A tryptophan on a surface loop was the most distinctive residue of this site, on an O-acetyl-ADP-ribose deacetylase from the Parcubacteria group. Around it lay small glycines, a proline-containing loop and charged helical residues. The binder was a nanobody, numbered here sequentially along its chain rather than by an antibody scheme. All structures and binding outcomes were computed, with no laboratory measurement behind them.

Target sequence: MLDIEIQHGDITKVQADAIVNPANSLGWMGGGSASAIKKAGGKIIEDEVVAKAPLEIGRAVATTAGDLPYKSIIHAPTMETPAEKAKDYNVAMSVRGALLLADDQKMKFIAMPGMGTGIGNFPKKDAAKVMIEEIKKFEPINLEKVILIDIDEELVKDWQEQLKKK

Starting nanobody: QVQLVESGGGLVQAGGSLRLSCAASGFTVSKVYTYWYRQAPGKEREWVAAINPDGSRIEYADSVKGRFTISRDNAKNTVYLQMNSLKPEDTAVYYCYVEGEESYWGQGTQVTVSA

Modelled complex:
């Protein structure tokens, strides 16, 4: 089973093998966590993911991490069109797709921010529930830990509350 | 103080054209991602078109490709949506939305296409 660690902080400063970008189908990294990743790692990350667009929910893609000290950025789309509202199913598939890609690439530790909670406007409590449930039920071959990290303190508290449930 | 003001909506007959404007103040349009959305009565808001900060990438929803054109005038700090060959199913409130350091929605402008 995956270990789950929860942090309040900047995902671009966490130690992990890869970090997850909550992507849209265009691969444009204009806001939220995506913008922070691009700002810290460079435009090359966006250029590479756009070349792989359109991105499909449930099928994450990996790119260079640019100037960031990760093996890659995992881009997991949470919506079929840019800035569309996210739904439970989309968040669940996006998380699962990121976990599958990370595991397939033999990563051990990945960091993941809130999925669908930014521009997707999916309720934080619902996002936290869906994310924790998907991570708990994932059966890894190689992946050992998911670090849930966000600057949004309310989301962090919602993750902590969900993790306590058994 | 950031503002996005859409204008140019109205009533038009099927087959006609309209040009929408999204005038920005408080930030520079060439430094943000700009999107057009629309929302028809009883439906969820849907994406229509988008332009990236340097204008090198422009994308359209399949339903409007070949009929709508997004463009930008940096001197006027304004993004446009040229809508040609309008159909009744294009009837909606059209919104501009920007992503940069922060994200903002405009108030919307009504487009009504009569049969």
């Amino acid at each position: 089973m995956l270990d789950i660690e929860i942090q309040h902080g900047d995902i671009t400063k966490v130690q992990a093998d890869a970090i997850v970008n909550p992507a849209n189908s265009l691969g444009w990294m204009g806001g939220g966590s995506a913008s922070a990743i691009k700002k810290a790692g460079g435009k090359i990350i966006e250029d590479e993911v756009v070349a792989k667009a359109p991105l499909e929910i449930g099928r994450a893609v990996a790119t260079t991490a640019g100037d960031l000290p990760y093996k890659s950025i995992i881009h997991a789309p949470t919506m079929e069109t840019p800035a569309e509202k996210a739904k439970d199913y989309n968040v669940a598939m996006s998380v699962r797709g990121a976990l599958l890609l990370a595991d397939d690439q033999k990563m051990k530790f990945i960091a993941m921010p809130g999925m669908g909670t930014g521009i997707g406007n999916f309720p934080k409590k619902d996002a936290a529930k869906v994310m924790i449930e998907e991570i708990k039920k994932f059966e890894p071959i190689n992946l050992e830990k998911v670090i849930l990290i966000d600057i949004d303190e309310e989301l962090v508290k919602d993750w902590q509350e969900q993790l306590k449930k058994k | 103080q950031v503002q996005l003001v859409e204008s140019g909506g109205g009533l038009v007959q099927a087959g006609g054209s309209l040009r929408l404007s999204c005038a920005a103040s408080g930030f520079t349009v060439s430094k943000v991602y700009t999107y057009w959305y629309r929302q028809a009565p009883g439906k969820e808001r849907e994406w229509v078109a988008a332009i990236n900060p340097d204008g090198s990438r422009i994308e359209y929803a399949d339903s409007v490709k070949g009929r709508f054109t997004i463009s930008r005038d940096n001197a006027k700090n304004t993004v446009y949506l040229q809508m040609n060959s309008l159909k009744p199913e294009d009837t909606a409130v059209y919104y501009c939305y920007v992503e940069g350091e922060e994200s903002y929605w405009g108030q919307g402008t009504q487009v009504t296409v009569s049969a």

At the start, binder Y33, Y35, A50, N52, R57 and E59 surrounded that tryptophan, target W28. Framework residues Y37 and W47 met the target loop around P82, while in CDR3, Y97 lay against target I119 and E99 against target G30 and G31. Each trial was compared with the working design, the best one up to that point.

## Trial 1: positions 57 and 100

Changing R to L at position 57 in CDR2 and G to Y at position 100 in CDR3 decreased predicted affinity. Leucine kept the arginine's contacts with target W28 and V50 but removed a positive charge. The glycine had grazed target G30, G31 and S35, whereas the much larger tyrosine grazed only G30. Either change could have been responsible, and neither was kept.

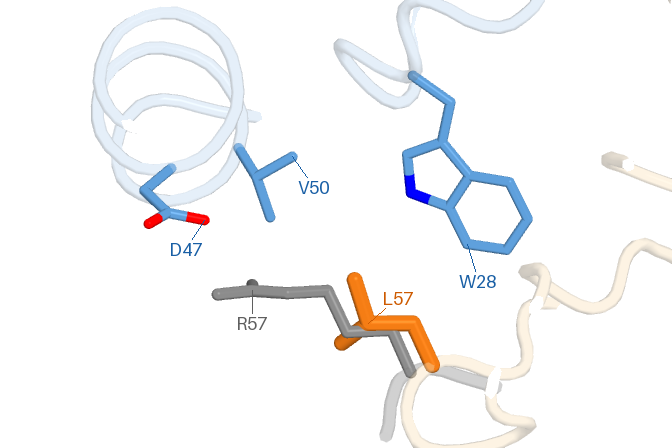
R to L at position 57 near target W28, D47 and V50, with the old side chain gray, the new one orange and target residues blue. Each close-up shows one of several predicted models, with close polar atoms joined by dashes; the text follows the consensus of the predictions, so the two can differ.

## Trial 2: positions 35 and 97

Y to R at position 35 in CDR1, together with Y to I at position 97, was predicted to impair binding severely. The first tyrosine had rested against target W28 and P82, the second against target I119. The variant could not be placed reliably, so its contacts were unknown. Losing two broad aromatic surfaces was a plausible cause, and both tyrosines stayed.

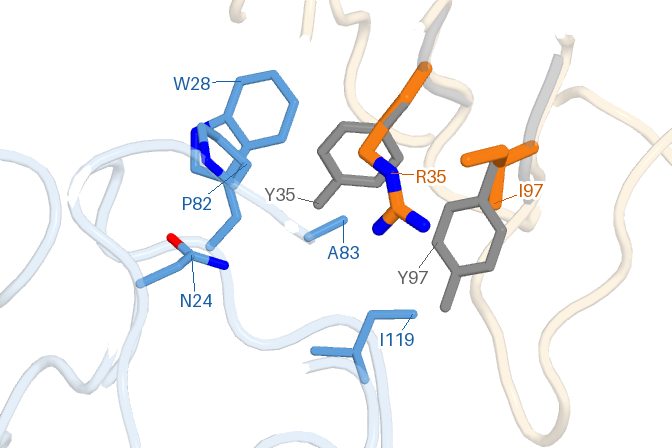
Y to R at position 35 and Y to I at position 97, laid onto the earlier pose, with target N24, W28, P82, A83 and I119.

## Trial 3: positions 50 and 52

With A to S at position 50 and N to G at position 52, predicted affinity fell steeply. Both original CDR2 residues had touched target W28, and no dependable binding arrangement emerged without them. Serine added polarity beside the ring and glycine removed a side chain, so either might have spoiled the fit. The pair was discarded.

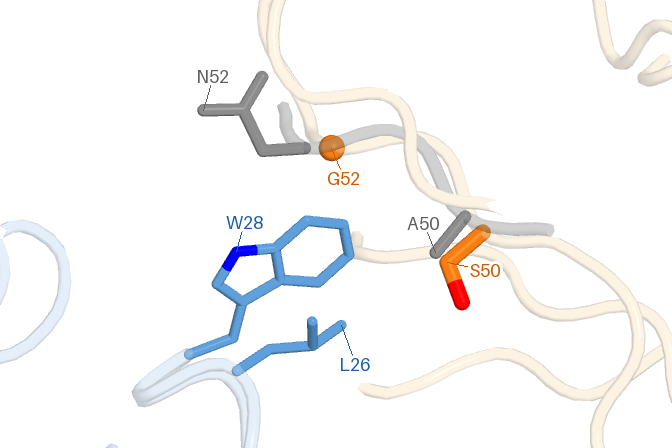
A to S at position 50 and N to G at position 52, with target L26 and W28.

## Trial 4: position 33

The predicted effect of Y to F at position 33 was strongly negative. This CDR1 tyrosine had lain against target W28, M29 and G30 and formed hydrogen bonds with target K38 and E46. The variant's position on the target was uncertain. Phenylalanine lacks only the hydroxyl, which suggested that those hydrogen bonds helped anchor the nanobody. Y33 was retained.

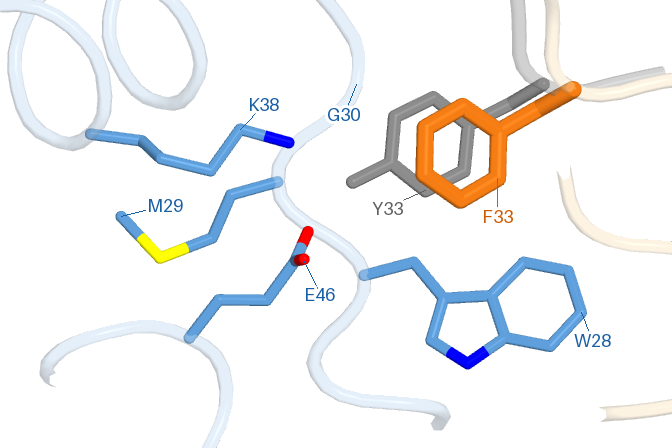
Y to F at position 33, with target W28, M29, G30, K38 and E46.

## Trial 5: positions 53 and 101

P to D at position 53 in CDR2 and E to D at position 101 in CDR3 produced a large increase in predicted affinity. Position 53 had no consistent target contact before or after, and the shorter acid at 101 lost a faint contact with target K39. Elsewhere, binder R57 gained a salt bridge with target E46. The benefit may therefore have been indirect, through loop shape or overall charge, and could not be assigned to either change. Both entered the working design.

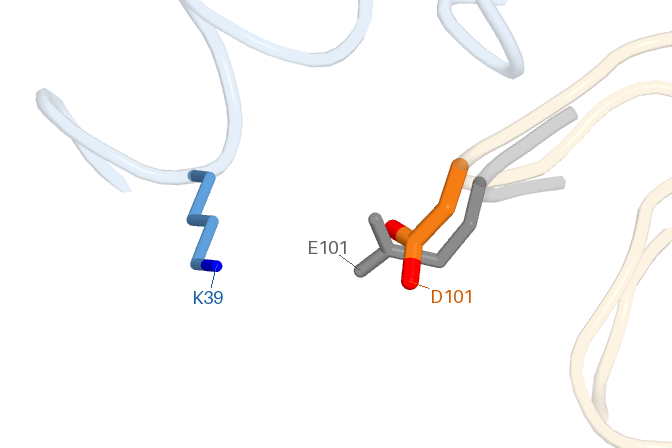
E to D at position 101, with target K39.

## Trial 6: position 51

Predicted affinity dropped sharply with I to P at position 51. The isoleucine had only brushed target W28, yet the variant had no trustworthy pose. Proline restricts the backbone and removes a hydrogen-bond donor, so it may have distorted the CDR2 strand between A50 and N52. The change was rejected.

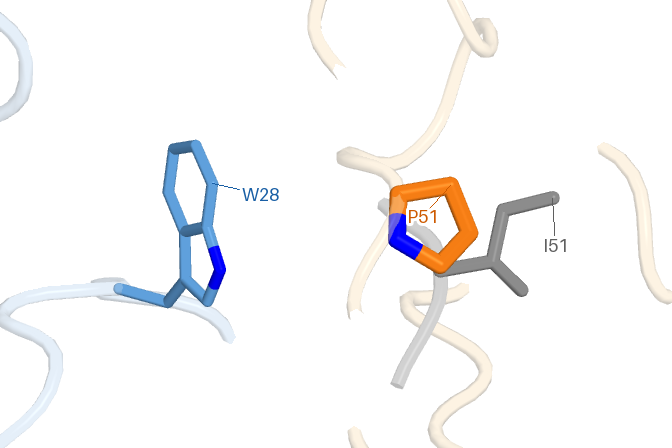
I to P at position 51, with target W28.

## Trial 7: position 35

Y to V at position 35 was predicted to impair binding greatly. Tyrosine had pressed against target W28, while valine made no lasting target contact, probably because it was too short. A new salt bridge between binder D53 and target K38 did not compensate, and Y35 remained.

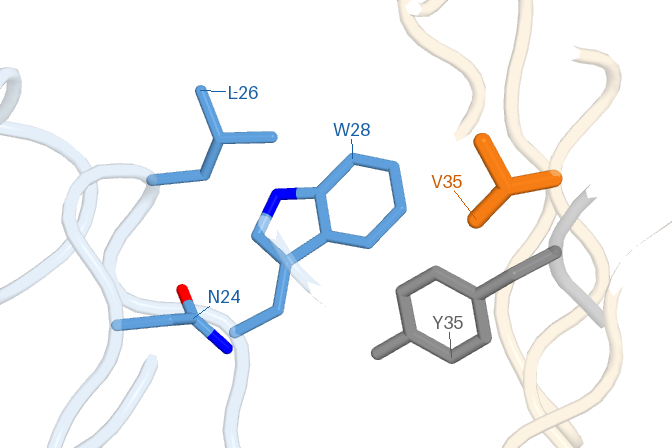
Y to V at position 35, with target N24, L26 and W28.

## Trial 8: position 51

I to L at position 51 left predicted affinity essentially unchanged. Both side chains skimmed target W28, as might be expected of similar hydrophobic residues. Binder Y35 and W47 picked up contacts with target P82 and T81 respectively, while binder Y37 lost one with target I119. The working design kept isoleucine.

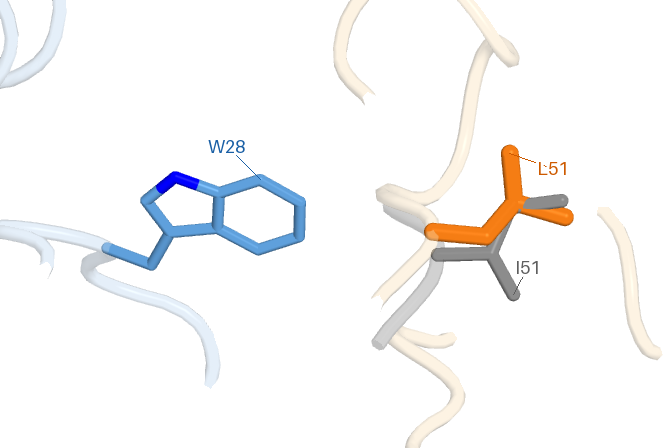
I to L at position 51, with target W28.

## Trial 9: positions 57 and 100

Combining R to K at position 57 with G to N at position 100 had a strongly negative predicted effect. Like arginine, lysine lay against target W28 and V50, formed salt bridges with target E46 and D47, and sat near the like-charged target K43. Asparagine extended the glycine's light contacts to target G32, S35 and K39, and binder Y37 left target I119. These contacts did not explain so large a loss. Neither change was carried forward.

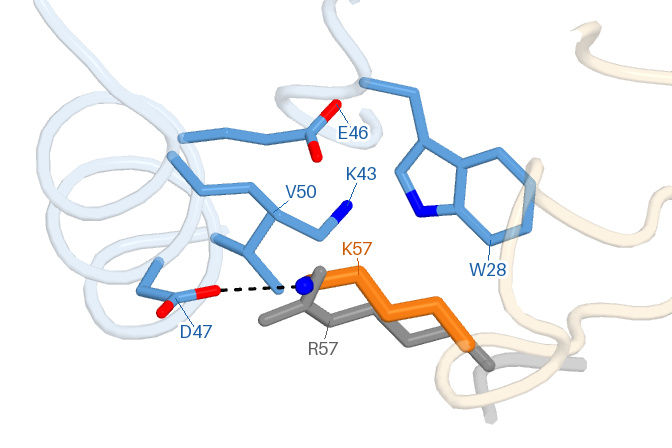
R to K at position 57, with target W28, K43, E46, D47 and V50.

## Trial 10: positions 51 and 52

Predicted affinity decreased greatly after I to R at position 51 and N to L at position 52. Position 51 still grazed target W28 and position 52 still rested on it, but the nanobody shifted. It gained contacts along target T81 to A83, while binder R57 moved away from target K43 and lost its salt bridge with target E46. The altered CDR2 may have fitted the helix less well, though the two changes could not be separated. Both were dropped.

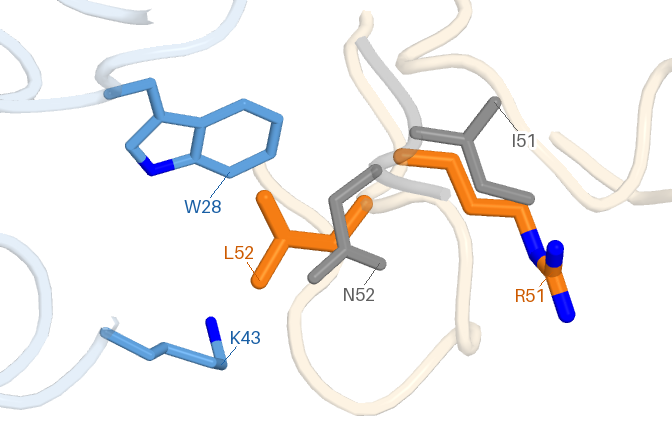
I to R at position 51 and N to L at position 52, with target W28 and K43.

## Trial 11: positions 97 and 99

Y to T at position 97 with E to S at position 99 caused a large fall in predicted affinity. The original residues had covered target I119, G30 and G31, and the variant yielded no reliable complex. Shortening both side chains probably removed much of CDR3's contact surface. The working design stood.

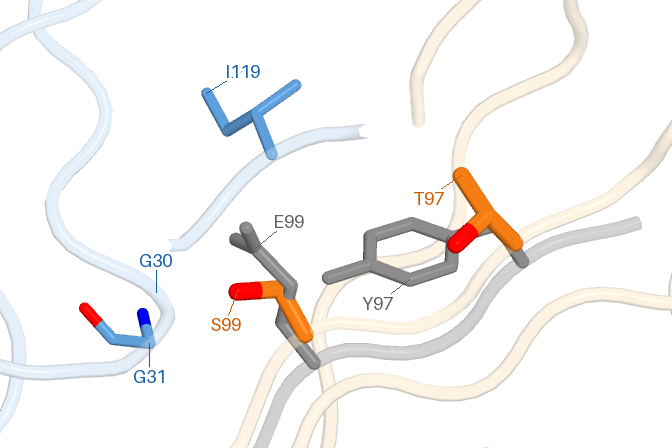
Y to T at position 97 and E to S at position 99, with target G30, G31 and I119.

## Trial 12: position 97

On its own, Y to V at position 97 was predicted to impair binding. Valine lost the tyrosine's contact with target I119 and only brushed target A83, and binder Y37 also lost I119. Together with the isoleucine and threonine variants, this suggested that a short, branched side chain could not fill the space. Tyrosine was kept.

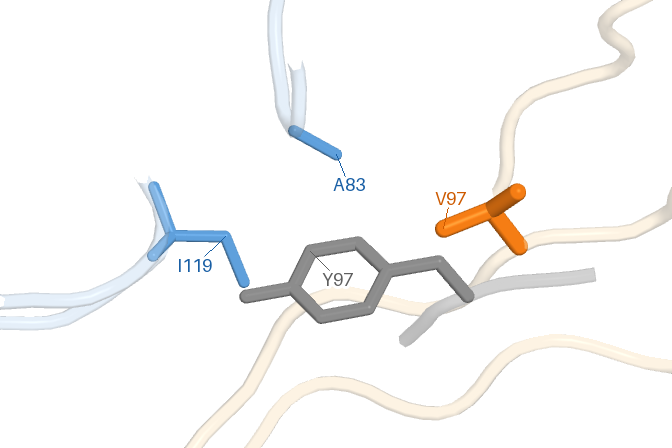
Y to V at position 97, with target A83 and I119.

## Trial 13: position 100

G to Y at position 100, now without a partner change, lowered predicted affinity substantially. Glycine had lightly touched target G30 and G31, but tyrosine found no stable contact. CDR3 may have needed glycine's small size or backbone freedom, which would also fit trials 1 and 9. Those trials therefore said little about position 57 itself. G100 stayed.

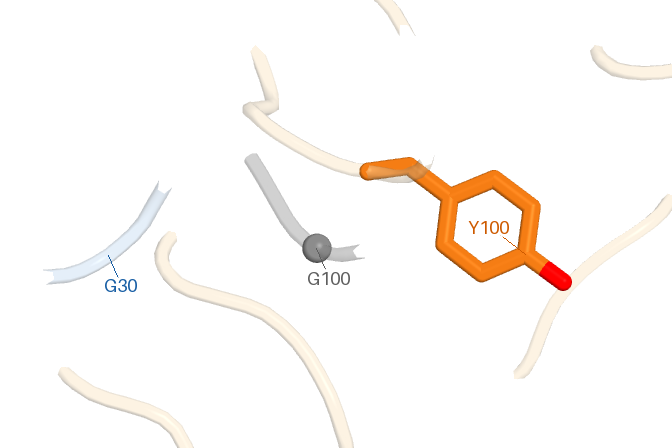
G to Y at position 100, with target G30.

## Trial 14: position 57

For R to P at position 57, the predicted effect was large and negative. Contacts with target W28 and V50 and salt bridges with target E46 and D47 all disappeared, leaving only a glancing contact with target K43. The nanobody shifted and gained contacts elsewhere, including a salt bridge from binder D53 to target K38. Lost reach, lost charge and a constrained backbone could all have contributed, and arginine was retained.

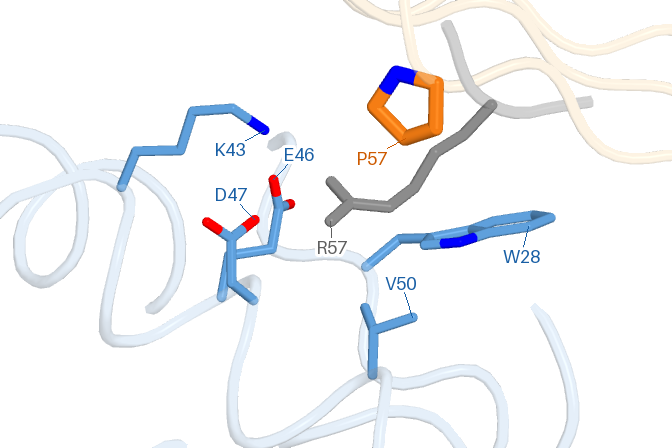
R to P at position 57, with target W28, K43, E46, D47 and V50.

## Trial 15: position 99

Predicted affinity fell markedly with E to Y at position 99. Tyrosine kept the glutamate's contacts with target G30 and G31, reached target I119 and hydrogen-bonded to the backbone of target G31 and G32, while binder Y37 lost I119. The richer contacts did not account for the result, although the lost negative charge may have mattered. E99 remained.

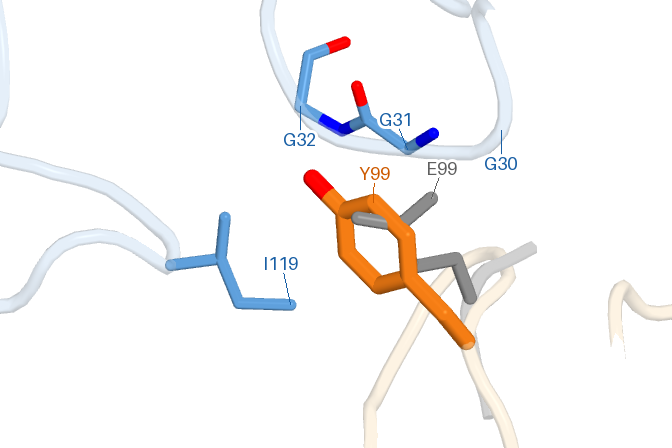
E to Y at position 99, with target G30, G31, G32 and I119.

## Trial 16: position 31

K to E at position 31 in CDR1 was predicted to improve binding. Neither residue touched the target consistently. Elsewhere, binder Y35 gained contact with target P82, W47 met target T81, and Y37 exchanged its contact with target I119 for a hydrogen bond to T81. Trial 8 had shown similar shifts without benefit, so the charge reversal may have helped at longer range, perhaps by suiting the site's lysines. The change joined the working design.

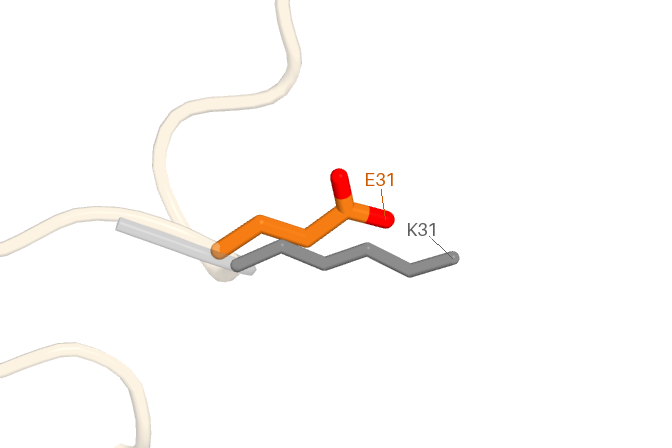
K to E at position 31, with no target residue close enough to be drawn.

## Trial 17: position 35

Y to L at position 35 brought a steep decrease in predicted affinity. Leucine kept the contact with target P82 but lost target W28. As with valine, hydrophobicity alone appeared insufficient without the ring's reach and flat face. The change was not adopted.

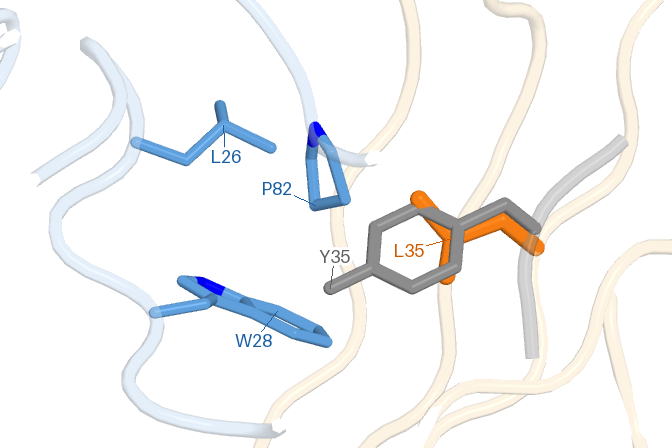
Y to L at position 35, with target L26, W28 and P82.

## The resulting design

The best design overall came from trial 16 and carried K to E at position 31, P to D at position 53 and E to D at position 101. Its predicted affinity was far higher than at the start, and its interface was modelled with confidence. In that model, binder D101 formed a salt bridge with target K39, R57 paired with target D47, and Y97 and W105 lay against target A83.

Final nanobody: QVQLVESGGGLVQAGGSLRLSCAASGFTVSEVYTYWYRQAPGKEREWVAAINDDGSRIEYADSVKGRFTISRDNAKNTVYLQMNSLKPEDTAVYYCYVEGDESYWGQGTQVTVSA

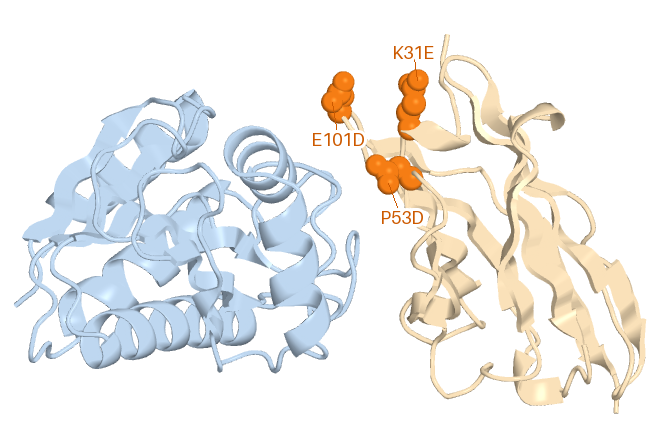
The final complex, with the target pale blue, the binder pale orange and side chains that differ from the start as orange spheres.

## What the target wanted

The predictions favored enclosing target W28 with binder Y33, Y35, A50, N52, R57 and E59. Position 33 needed a ring with a hydroxyl for target K38 and E46, and position 35 did best with a tyrosine spanning target W28 and P82. Position 57 appeared suited to a long, positive side chain reaching the acidic helix. Binder Y37 and W47 covered the target loop around T81, although neither was varied.

In CDR3, the predictions favored a large aromatic at 97, glutamate at 99 and glycine at 100. Position 51 accepted isoleucine or leucine. Both gains came with added negative charge at the edge of the interface, at 31 alone and at 53 alongside the shorter acid at 101. The changes to avoid were shrinking the interface tyrosines, putting proline at 51 or 57, and adding bulk at 99 or 100, even where it created more contacts.